# Computed effects of side-chain replacements in a minibinder against a deazaflavin-dependent oxidoreductase

The target is a nitroreductase family deazaflavin-dependent oxidoreductase from Actinomycetes, possibly one domain of a longer protein. The binder is an 81-residue helical minibinder.

Target sequence: MCIRDRGEPGDHNRAVIEEFRARGGRVGGPFEGVPLLLLTTRGARTGTVRTVPTAHLPFPSGEVGPTGPGEGPVGDRVLVFGTNGGADRHPAWYHNILVHPEVTVELGSAVYPATAVPVPVANGERDRVLAGATASMPGLASYAAGTSRTIPVVLLRLAPAEG

Starting binder sequence: SKLEEARKNLKEKLEKYINSPDLYSRQVVGFQIFMYGMYKEAFEIFKKLREELEKKGGLSEESKKALDKVEERYKKLIAEQ

Co-folded model of the target and the binder:
Amino acid sequence: MCIRDRGEPGDHNRAVIEEFRARGGRVGGPFEGVPLLLLTTRGARTGTVRTVPTAHLPFPSGEVGPTGPGEGPVGDRVLVFGTNGGADRHPAWYHNILVHPEVTVELGSAVYPATAVPVPVANGERDRVLAGATASMPGLASYAAGTSRTIPVVLLRLAPAEG
Amino acid sequence: SKLEEARKNLKEKLEKYINSPDLYSRQVVGFQIFMYGMYKEAFEIFKKLREELEKKGGLSEESKKALDKVEERYKKLIAEQ
Repeated sequence: MCIRDRGEPGDHNRAVIEEFRARGGRVGGPFEGVPLLLLTTRGARTGTVRTVPTAHLPFPSGEVGPTGPGEGPVGDRVLVFGTNGGADRHPAWYHNILVHPEVTVELGSAVYPATAVPVPVANGERDRVLAGATASMPGLASYAAGTSRTIPVVLLRLAPAEG
Repeated sequence: SKLEEARKNLKEKLEKYINSPDLYSRQVVGFQIFMYGMYKEAFEIFKKLREELEKKGGLSEESKKALDKVEERYKKLIAEQ
């Protein structure tokens, strides 16, 4: 949510990734208390892998995701948002997952293969999922509703960790 | 509650980072404050910081204009809540 992805790793993102990995998913300083994950995507044109830290929220209880009802543990469905730190453009990872939806998610110390599935705008589904996920974050809900670009809401469906 | 604890921690984080020389840290914390709708708390902290800076040796006209814009933005956000 607070992290920009302009297609190039910045010094700040590199430092956050290093600390995340060294400290079992915990990052201090301005990120203290932010629920972070690392998202590794494959470049849409180049195939080059890129890792970006991003904030995440649980998929809201009682909602059916784009892949149907969740049959796994609630924690296997994680939402990320294409806020791109408030920038005017979609983050690069969003464009990447549209072409290569098979991604890797680092959460805590665990590494998960995952499928990235944009929540569809049709039939109000994105709006319901966004509202459910951001009930405690009225600024994020308002920002996503009021921007000129439609903020992507993306489900990361985690497969079992590979050990 | 978890929400109240998160908001308390974020207020403390804002106080720590609002005058940080690192622009990135200020932006990261500012966006978190925005996401949680903590505009009144941010406005109070900003006003306190401005008063402290004015006592230290005044502010340039450029800095005063920037702070005026920030305060106007927060006033608007508070009114919309």

All structures and outcomes here are computed, reflecting how a structure prediction model sees the interface and not any laboratory measurement.

The site combines target loops at Met1 to Asp5, Gly29 to Val34 and Thr83 to Gly86 with a largely helical stretch from Ala135 to Gly146. Much of it is nonpolar, and the loops also expose backbone that can accept or donate hydrogen bonds. In the starting design, binder helix 2 supplies most contacts. Its Val28 and Val29 pack on target Pro30, Phe31 meets target Met1 and Gly86, and Met35 lies against target Met1 and Leu140. From helix 1, the Lys13 side chain hydrogen-bonds to the backbone of target Pro30 and Glu32. This design is the first reference.

1. With Val28Ala, Gln32Leu and Tyr39Lys, the binder is predicted to hold the target far less firmly, so the reference stands. In the reference, Val28 packs on target Pro30 and Phe31, the Gln32 side chain hydrogen-bonds to the backbone of target Pro30, and Tyr39 only grazes target Gly139. The model cannot place the mutant reliably, so no new contacts can be read. Leucine cannot form the hydrogen bond of Gln32, which may contribute, but the three effects are not separable.

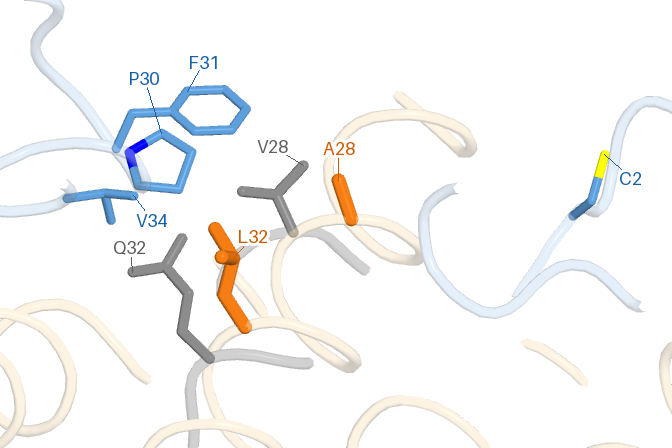
Close-up of Gln32Leu and Val28Ala, with the old side chains gray, the new ones orange and target residues Cys2, Pro30, Phe31 and Val34 blue. Throughout, dashed lines are the polar contacts of just the one model drawn; the description keeps to bonds found in a majority of the models.

2. Together, Leu3Phe, Phe31Ile and Tyr39Leu appear to impair predicted binding to the target severely, and the reference is unchanged. Leu3 begins on target Ser136, Phe31 on target Met1 and Gly86, and Tyr39 at the edge of target Gly139. All three new side chains are nonpolar, so polarity alone does not account for the result. Without a dependable pose for the mutant, the contacts do not show which replacement matters.

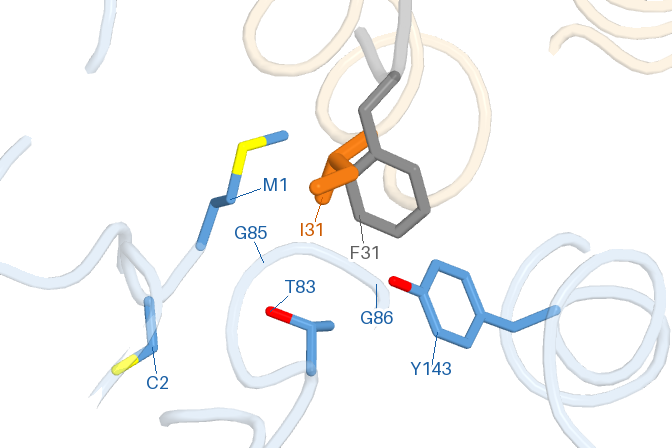
Close-up of Phe31Ile near target residues Met1, Cys2, Thr83, Gly85, Gly86 and Tyr143.

3. Relative to the reference, Lys13Arg, Phe31Gln and Gly37Ser are predicted to weaken the association with the target greatly; the starting design is kept. Lys13 has its two backbone hydrogen bonds to lose, Phe31 its packing on target Met1 and Gly86, and Gly37 only a marginal contact with target Pro138 and Gly139. The mutant has no trustworthy placement. A polar glutamine in place of an aromatic ring plausibly suits the nonpolar contact at position 31 poorly, though the blame cannot be assigned.

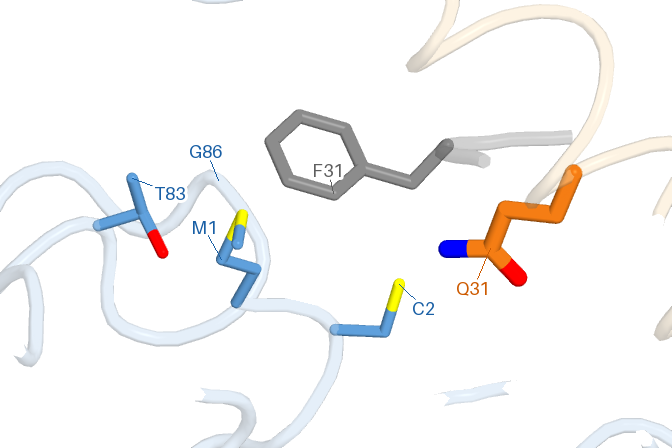
Close-up of Phe31Gln, with the variant laid onto the earlier design's pose, near target residues Met1, Cys2, Thr83 and Gly86.

4. When Lys13His is introduced into the reference, binding to the target is predicted to decline sharply, and the replacement is not carried forward. This single change removes the lysine that packs on target Pro30 and hydrogen-bonds to the backbone of target Pro30 and Glu32. Histidine is shorter and less reliably charged, so it probably cannot replace both roles. The model offers no reliable pose in which to check this.

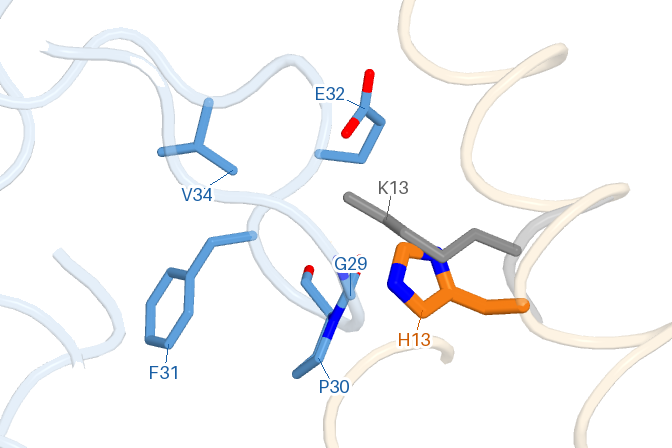
Close-up of Lys13His, with the variant laid onto the earlier design's pose, near target residues Gly29, Pro30, Phe31, Glu32 and Val34.

5. Val29Thr is flagged as probably much looser than the reference, again a prediction, and the starting design remains in place. Val29 sits on helix 2 and packs on target Pro30. Threonine is close to valine in size but carries a hydroxyl group, so the likely cost is added polarity at a nonpolar contact. Since nothing else changes, the predicted loss belongs to this position, although the mutant's own contacts cannot be resolved.

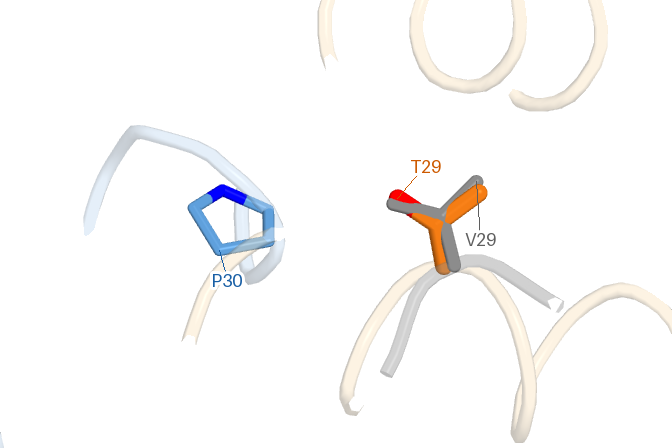
Close-up of Val29Thr, with the variant laid onto the earlier design's pose, near target residue Pro30.

6. It seems that Val29Ile, when placed in the reference, is favorable to predicted binding, and this mutant becomes the new reference. Ile29 still packs on target Pro30, and its additional nonpolar bulk plausibly strengthens that contact. Elsewhere, Phe31 and Met35 both gain packing on target Tyr143, while Leu3 moves from target Ser136 to target Pro138. As the only replacement, Val29Ile accounts for the predicted gain, directly or through these shifts.

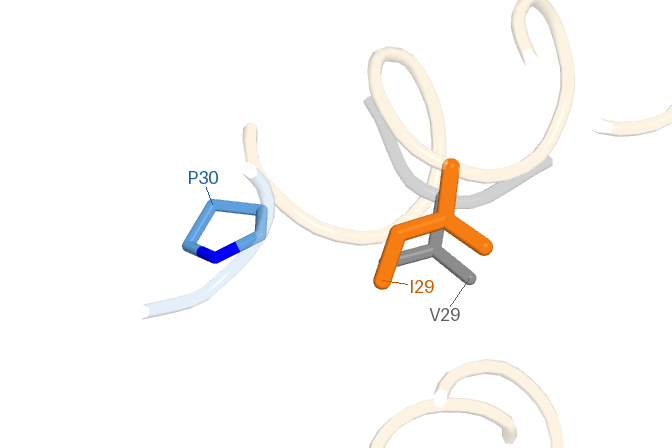
Close-up of Val29Ile near target residue Pro30.

7. With Gly30Leu, the binder is predicted to hold the target about as firmly as before, so the reference keeps Gly30. This helix 2 glycine has no steady contact with the target. Leucine adds a nonpolar side chain that packs on target Cys2. That extra contact does not register as a clear change, perhaps because it is small beside the rest of the interface.

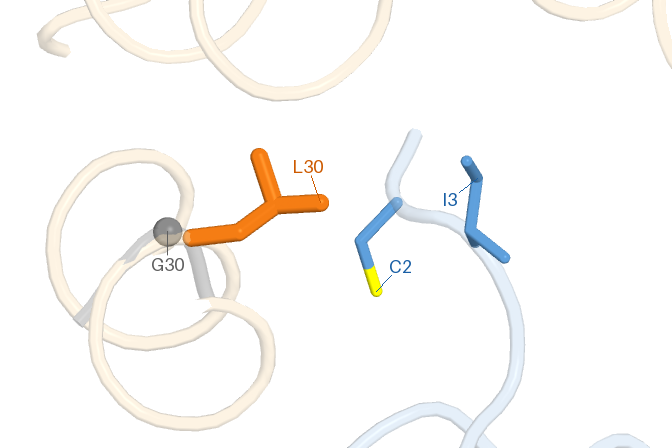
Close-up of Gly30Leu near target residues Cys2 and Ile3.

8. In combination, Lys13Tyr, Phe31Thr and Met35Arg appear to impair predicted binding to the target severely; the Ile29 design remains the reference. Three established contacts are altered: Lys13 at target Pro30 and Glu32, Phe31 among target residues including Thr83, Gly86 and Tyr143, and Met35 against target Met137, Leu140 and Tyr143. Arginine brings charge to the largely nonpolar surroundings of Met35, a plausible penalty. The mutant lacks a reliable pose, and the individual effects remain unknown.

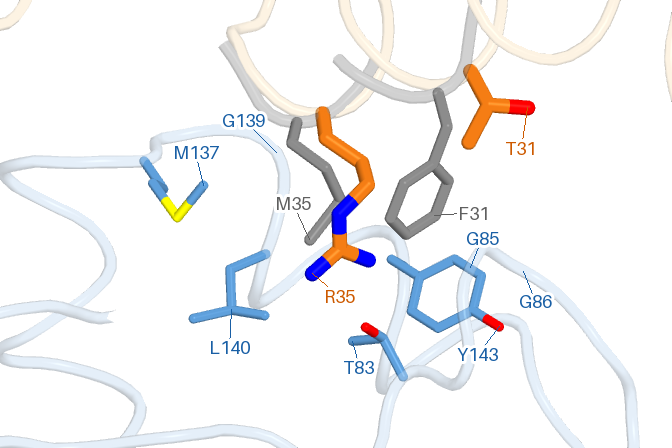
Close-up of Met35Arg and Phe31Thr, with the variant laid onto the earlier design's pose, near target residues Thr83, Gly85, Gly86, Met137, Gly139, Leu140 and Tyr143.

9. Relative to the reference, Gln32Leu, Tyr36Phe and Arg73Ile are predicted to weaken the association with the target greatly, and none is retained. The binder shifts on the surface. Leu32 packs on target Phe31 and Val34, Phe36 reaches target Val34, and Ile73 meets target Tyr143 and Gly146. However, the side-chain hydrogen bonds of Gln32 and Arg73 to target backbone disappear, as do both from Lys13. The new nonpolar contacts probably do not repay those polar losses.

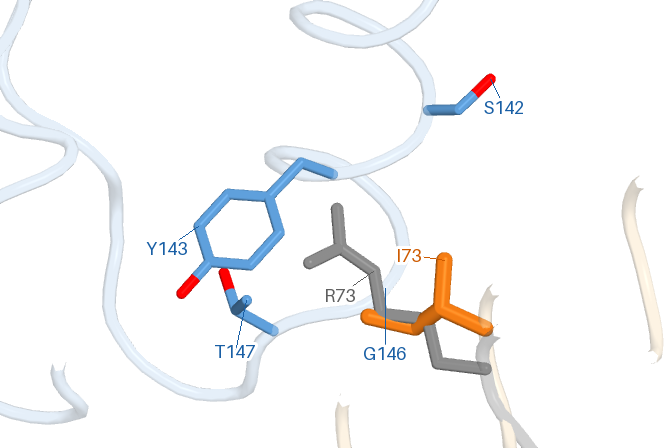
Close-up of Arg73Ile, with the old binder laid onto the new pose, near target residues Ser142, Tyr143, Gly146 and Thr147.

10. When Leu23Ala, Tyr24His and Ile29Ala are introduced into the reference, binding to the target is predicted to decline sharply, so the reference is unchanged. Ala23 loses a marginal contact with target Arg6. His24 keeps target His12 but gives up target Asp5 and Phe31, and Ala29 merely brushes target Pro30. Lys13 also loses its backbone hydrogen bonds. Less nonpolar side-chain surface is a likely contributor, but the three replacements cannot be ranked.

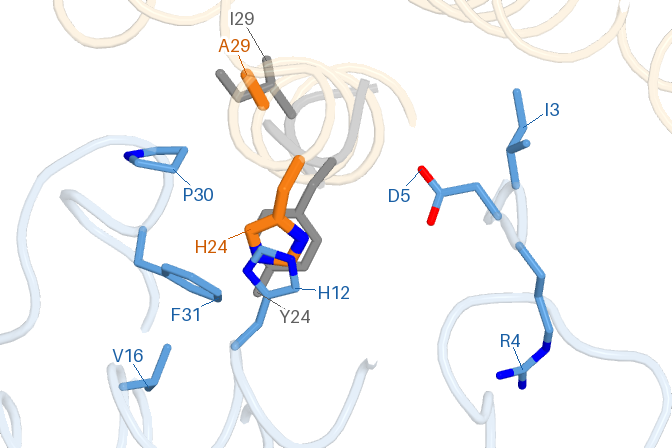
Close-up of Tyr24His and Ile29Ala near target residues Ile3, Arg4, Asp5, His12, Val16, Pro30 and Phe31.

11. Gly30Leu, Ile33Leu and Phe43Tyr, taken together, are flagged as probably tighter than the reference, by prediction, and all three are carried forward in a new reference. Leu30 packs on target Cys2, while positions 33 and 43 have no steady target contact before or after. Elsewhere, the Asn9 side chain gains a hydrogen bond to the backbone of target Glu32, and Tyr74 packs on target Met1. Gly30Leu alone is predicted neutral, so the source of the combined gain remains unresolved.

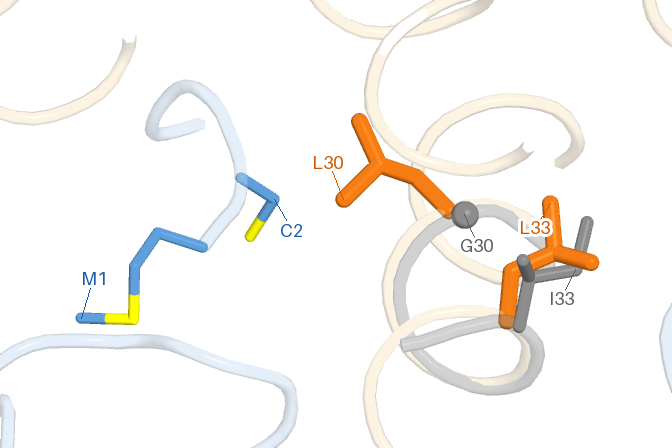
Close-up of Gly30Leu and Ile33Leu near target residues Met1 and Cys2.

12. It seems that Leu23His, Val28Phe and Ile29Tyr, when placed together in the reference, are strongly unfavorable to predicted binding; the reference stays as it is. His23 only skims target Asp5, where Leu23 packs. Phe28 leaves target Pro30 and Phe31 for target Gly85, and Tyr29 makes only slight contact with target Pro30. Lys13 loses its packing and its hydrogen bond at target Pro30. The larger aromatic side chains may be too bulky for this contact, although the changes are not isolated.

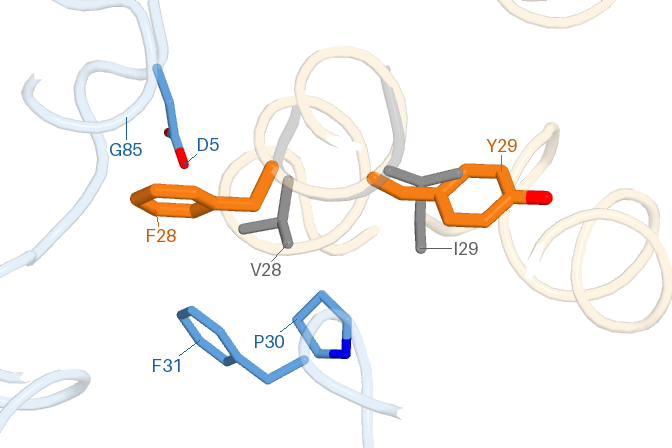
Close-up of Val28Phe and Ile29Tyr near target residues Asp5, Pro30, Phe31 and Gly85.

13. With Tyr36Asp, the binder is predicted to hold the target far less firmly, and Tyr36 is kept. In the reference, this helix 2 tyrosine packs on target Met137. Asp36 has no steady target contact, and the mutant adopts a different pose. Exchanging an aromatic ring for a small, negatively charged group beside a nonpolar methionine is a plausible cause. Here the predicted loss can be assigned to a single position.

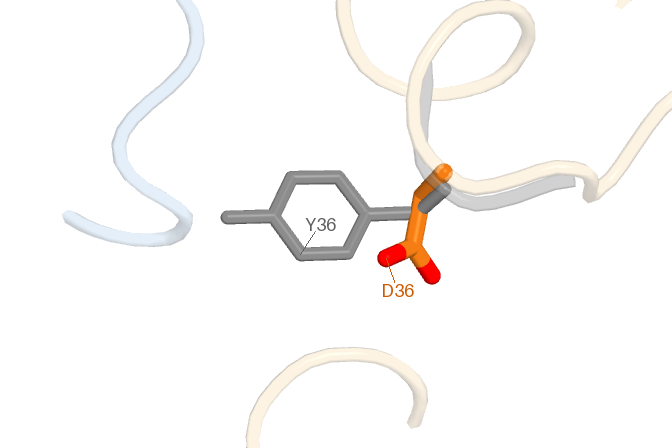
Close-up of Tyr36Asp, with the old binder laid onto the new pose and no target residue close enough to be drawn.

14. As a set, Asn9Pro, Phe31Tyr and Arg50Tyr appear to impair predicted binding to the target severely, so the reference does not change. Pro9 loses the hydrogen bond to the backbone of target Glu32. Tyr31 gains one to target Thr83 and packs on target Cys2, but loses target Gly86 and Tyr143. Position 50 remains peripheral to target Ile3. Proline fits poorly within a helix, which may explain part of the shift in pose, but no replacement is tested alone.

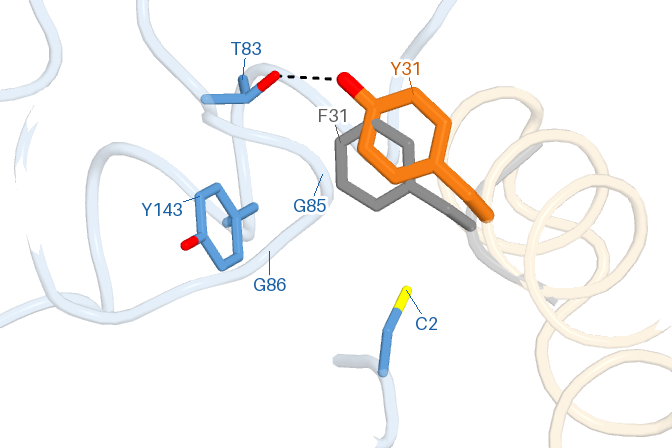
Close-up of Phe31Tyr near target residues Cys2, Thr83, Gly85, Gly86 and Tyr143.

15. Relative to the reference, Asn9Arg, Phe31Leu and Val70Leu are predicted to leave the association with the target essentially unaltered, and the reference is retained. Arg9 loses the hydrogen bond to target Glu32 and only skims target Gly33. Leu31 keeps target Gly85 and Tyr143 but drops target Thr83 and Gly86, while Leu70 still packs on target Met1. Leucine preserves nonpolar character at position 31, which may help the combination hold level; offsetting effects remain possible.

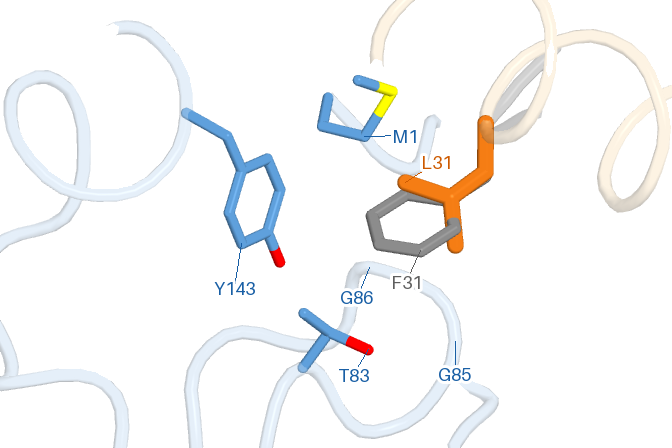
Close-up of Phe31Leu near target residues Met1, Thr83, Gly85, Gly86 and Tyr143.

16. When Leu77Val is introduced into the reference, predicted binding to the target holds steady, and Leu77 remains. Both side chains lie at the margin of the interface, with slight contact to target Ser142. Nearby, Met35 gains packing on target Gly139, and Arg73 gains both packing on target Gly146 and a hydrogen bond to its backbone. Why these additions bring no predicted benefit is not evident from the contacts.

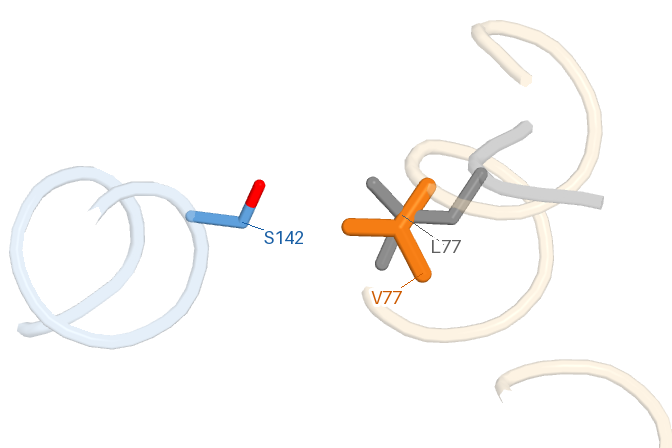
Close-up of Leu77Val near target residue Ser142.

17. Phe34Val is flagged as probably looser than the reference, a plain predicted loss, and the reference keeps Phe34. The phenylalanine packs on target Met1 and Tyr143; valine retains only target Met1. The smaller side chain probably covers too little nonpolar surface to span both. The Asn9 hydrogen bond to target Glu32 and the packing of Tyr39 on target Gly139 also disappear, so the effect may extend beyond position 34.

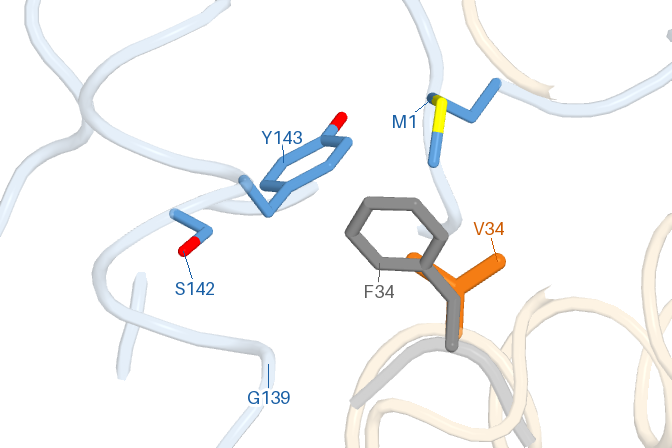
Close-up of Phe34Val near target residues Met1, Gly139, Ser142 and Tyr143.

The overall best is therefore the mutant from paragraph 11, which carries Val29Ile, Gly30Leu, Ile33Leu and Phe43Tyr. It is predicted to bind far better than the starting design, with a confidently modelled interface.

Final binder sequence: SKLEEARKNLKEKLEKYINSPDLYSRQVILFQLFMYGMYKEAYEIFKKLREELEKKGGLSEESKKALDKVEERYKKLIAEQ

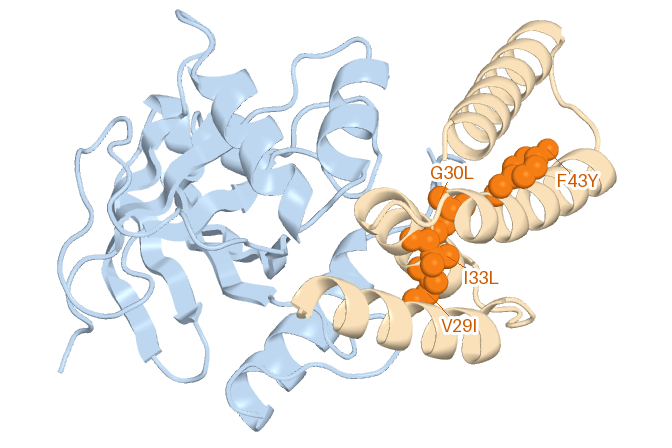
The whole final complex, with the target pale blue, the binder pale orange and the side chains that differ from the start shown as orange spheres.

What this target wants from a binder, as far as the predictions favor anything, is a nonpolar helix 2 supported by a few well-placed polar side chains. Position 29 gives the clearest lesson: isoleucine is favored over valine against target Pro30, and threonine is strongly disfavored. Alanine and tyrosine also appear in losing combinations there. Position 34 favors phenylalanine over valine, to reach target Met1 and Tyr143. Position 36 favors tyrosine over aspartate beside target Met137; phenylalanine remains unresolved.

Lysine is the favored choice at position 13, where it meets the backbone of target Pro30 and Glu32. Histidine alone is strongly disfavored, while arginine and tyrosine fail only in company. Gln32 is worth keeping for its backbone hydrogen bond, since both combinations with leucine do poorly, though neither isolates it. At position 31, phenylalanine is a sound default and leucine may be tolerated; the evidence against isoleucine, glutamine, threonine and tyrosine is confounded by other changes. Keeping Val28 and Met35 nonpolar is similarly prudent but unproven.

Leucine at position 30 is acceptable and belongs to the best combination, without proof that it drives the gain. The Asn9 hydrogen bond appears dispensable in one combination, while proline there is a doubtful choice. Position 77 tolerates valine. Overall, the predictions favor preserving the nonpolar contacts of helix 2 and the Lys13 anchor, and avoiding polar or charged substitutions where side chains meet target Pro30 or Met137.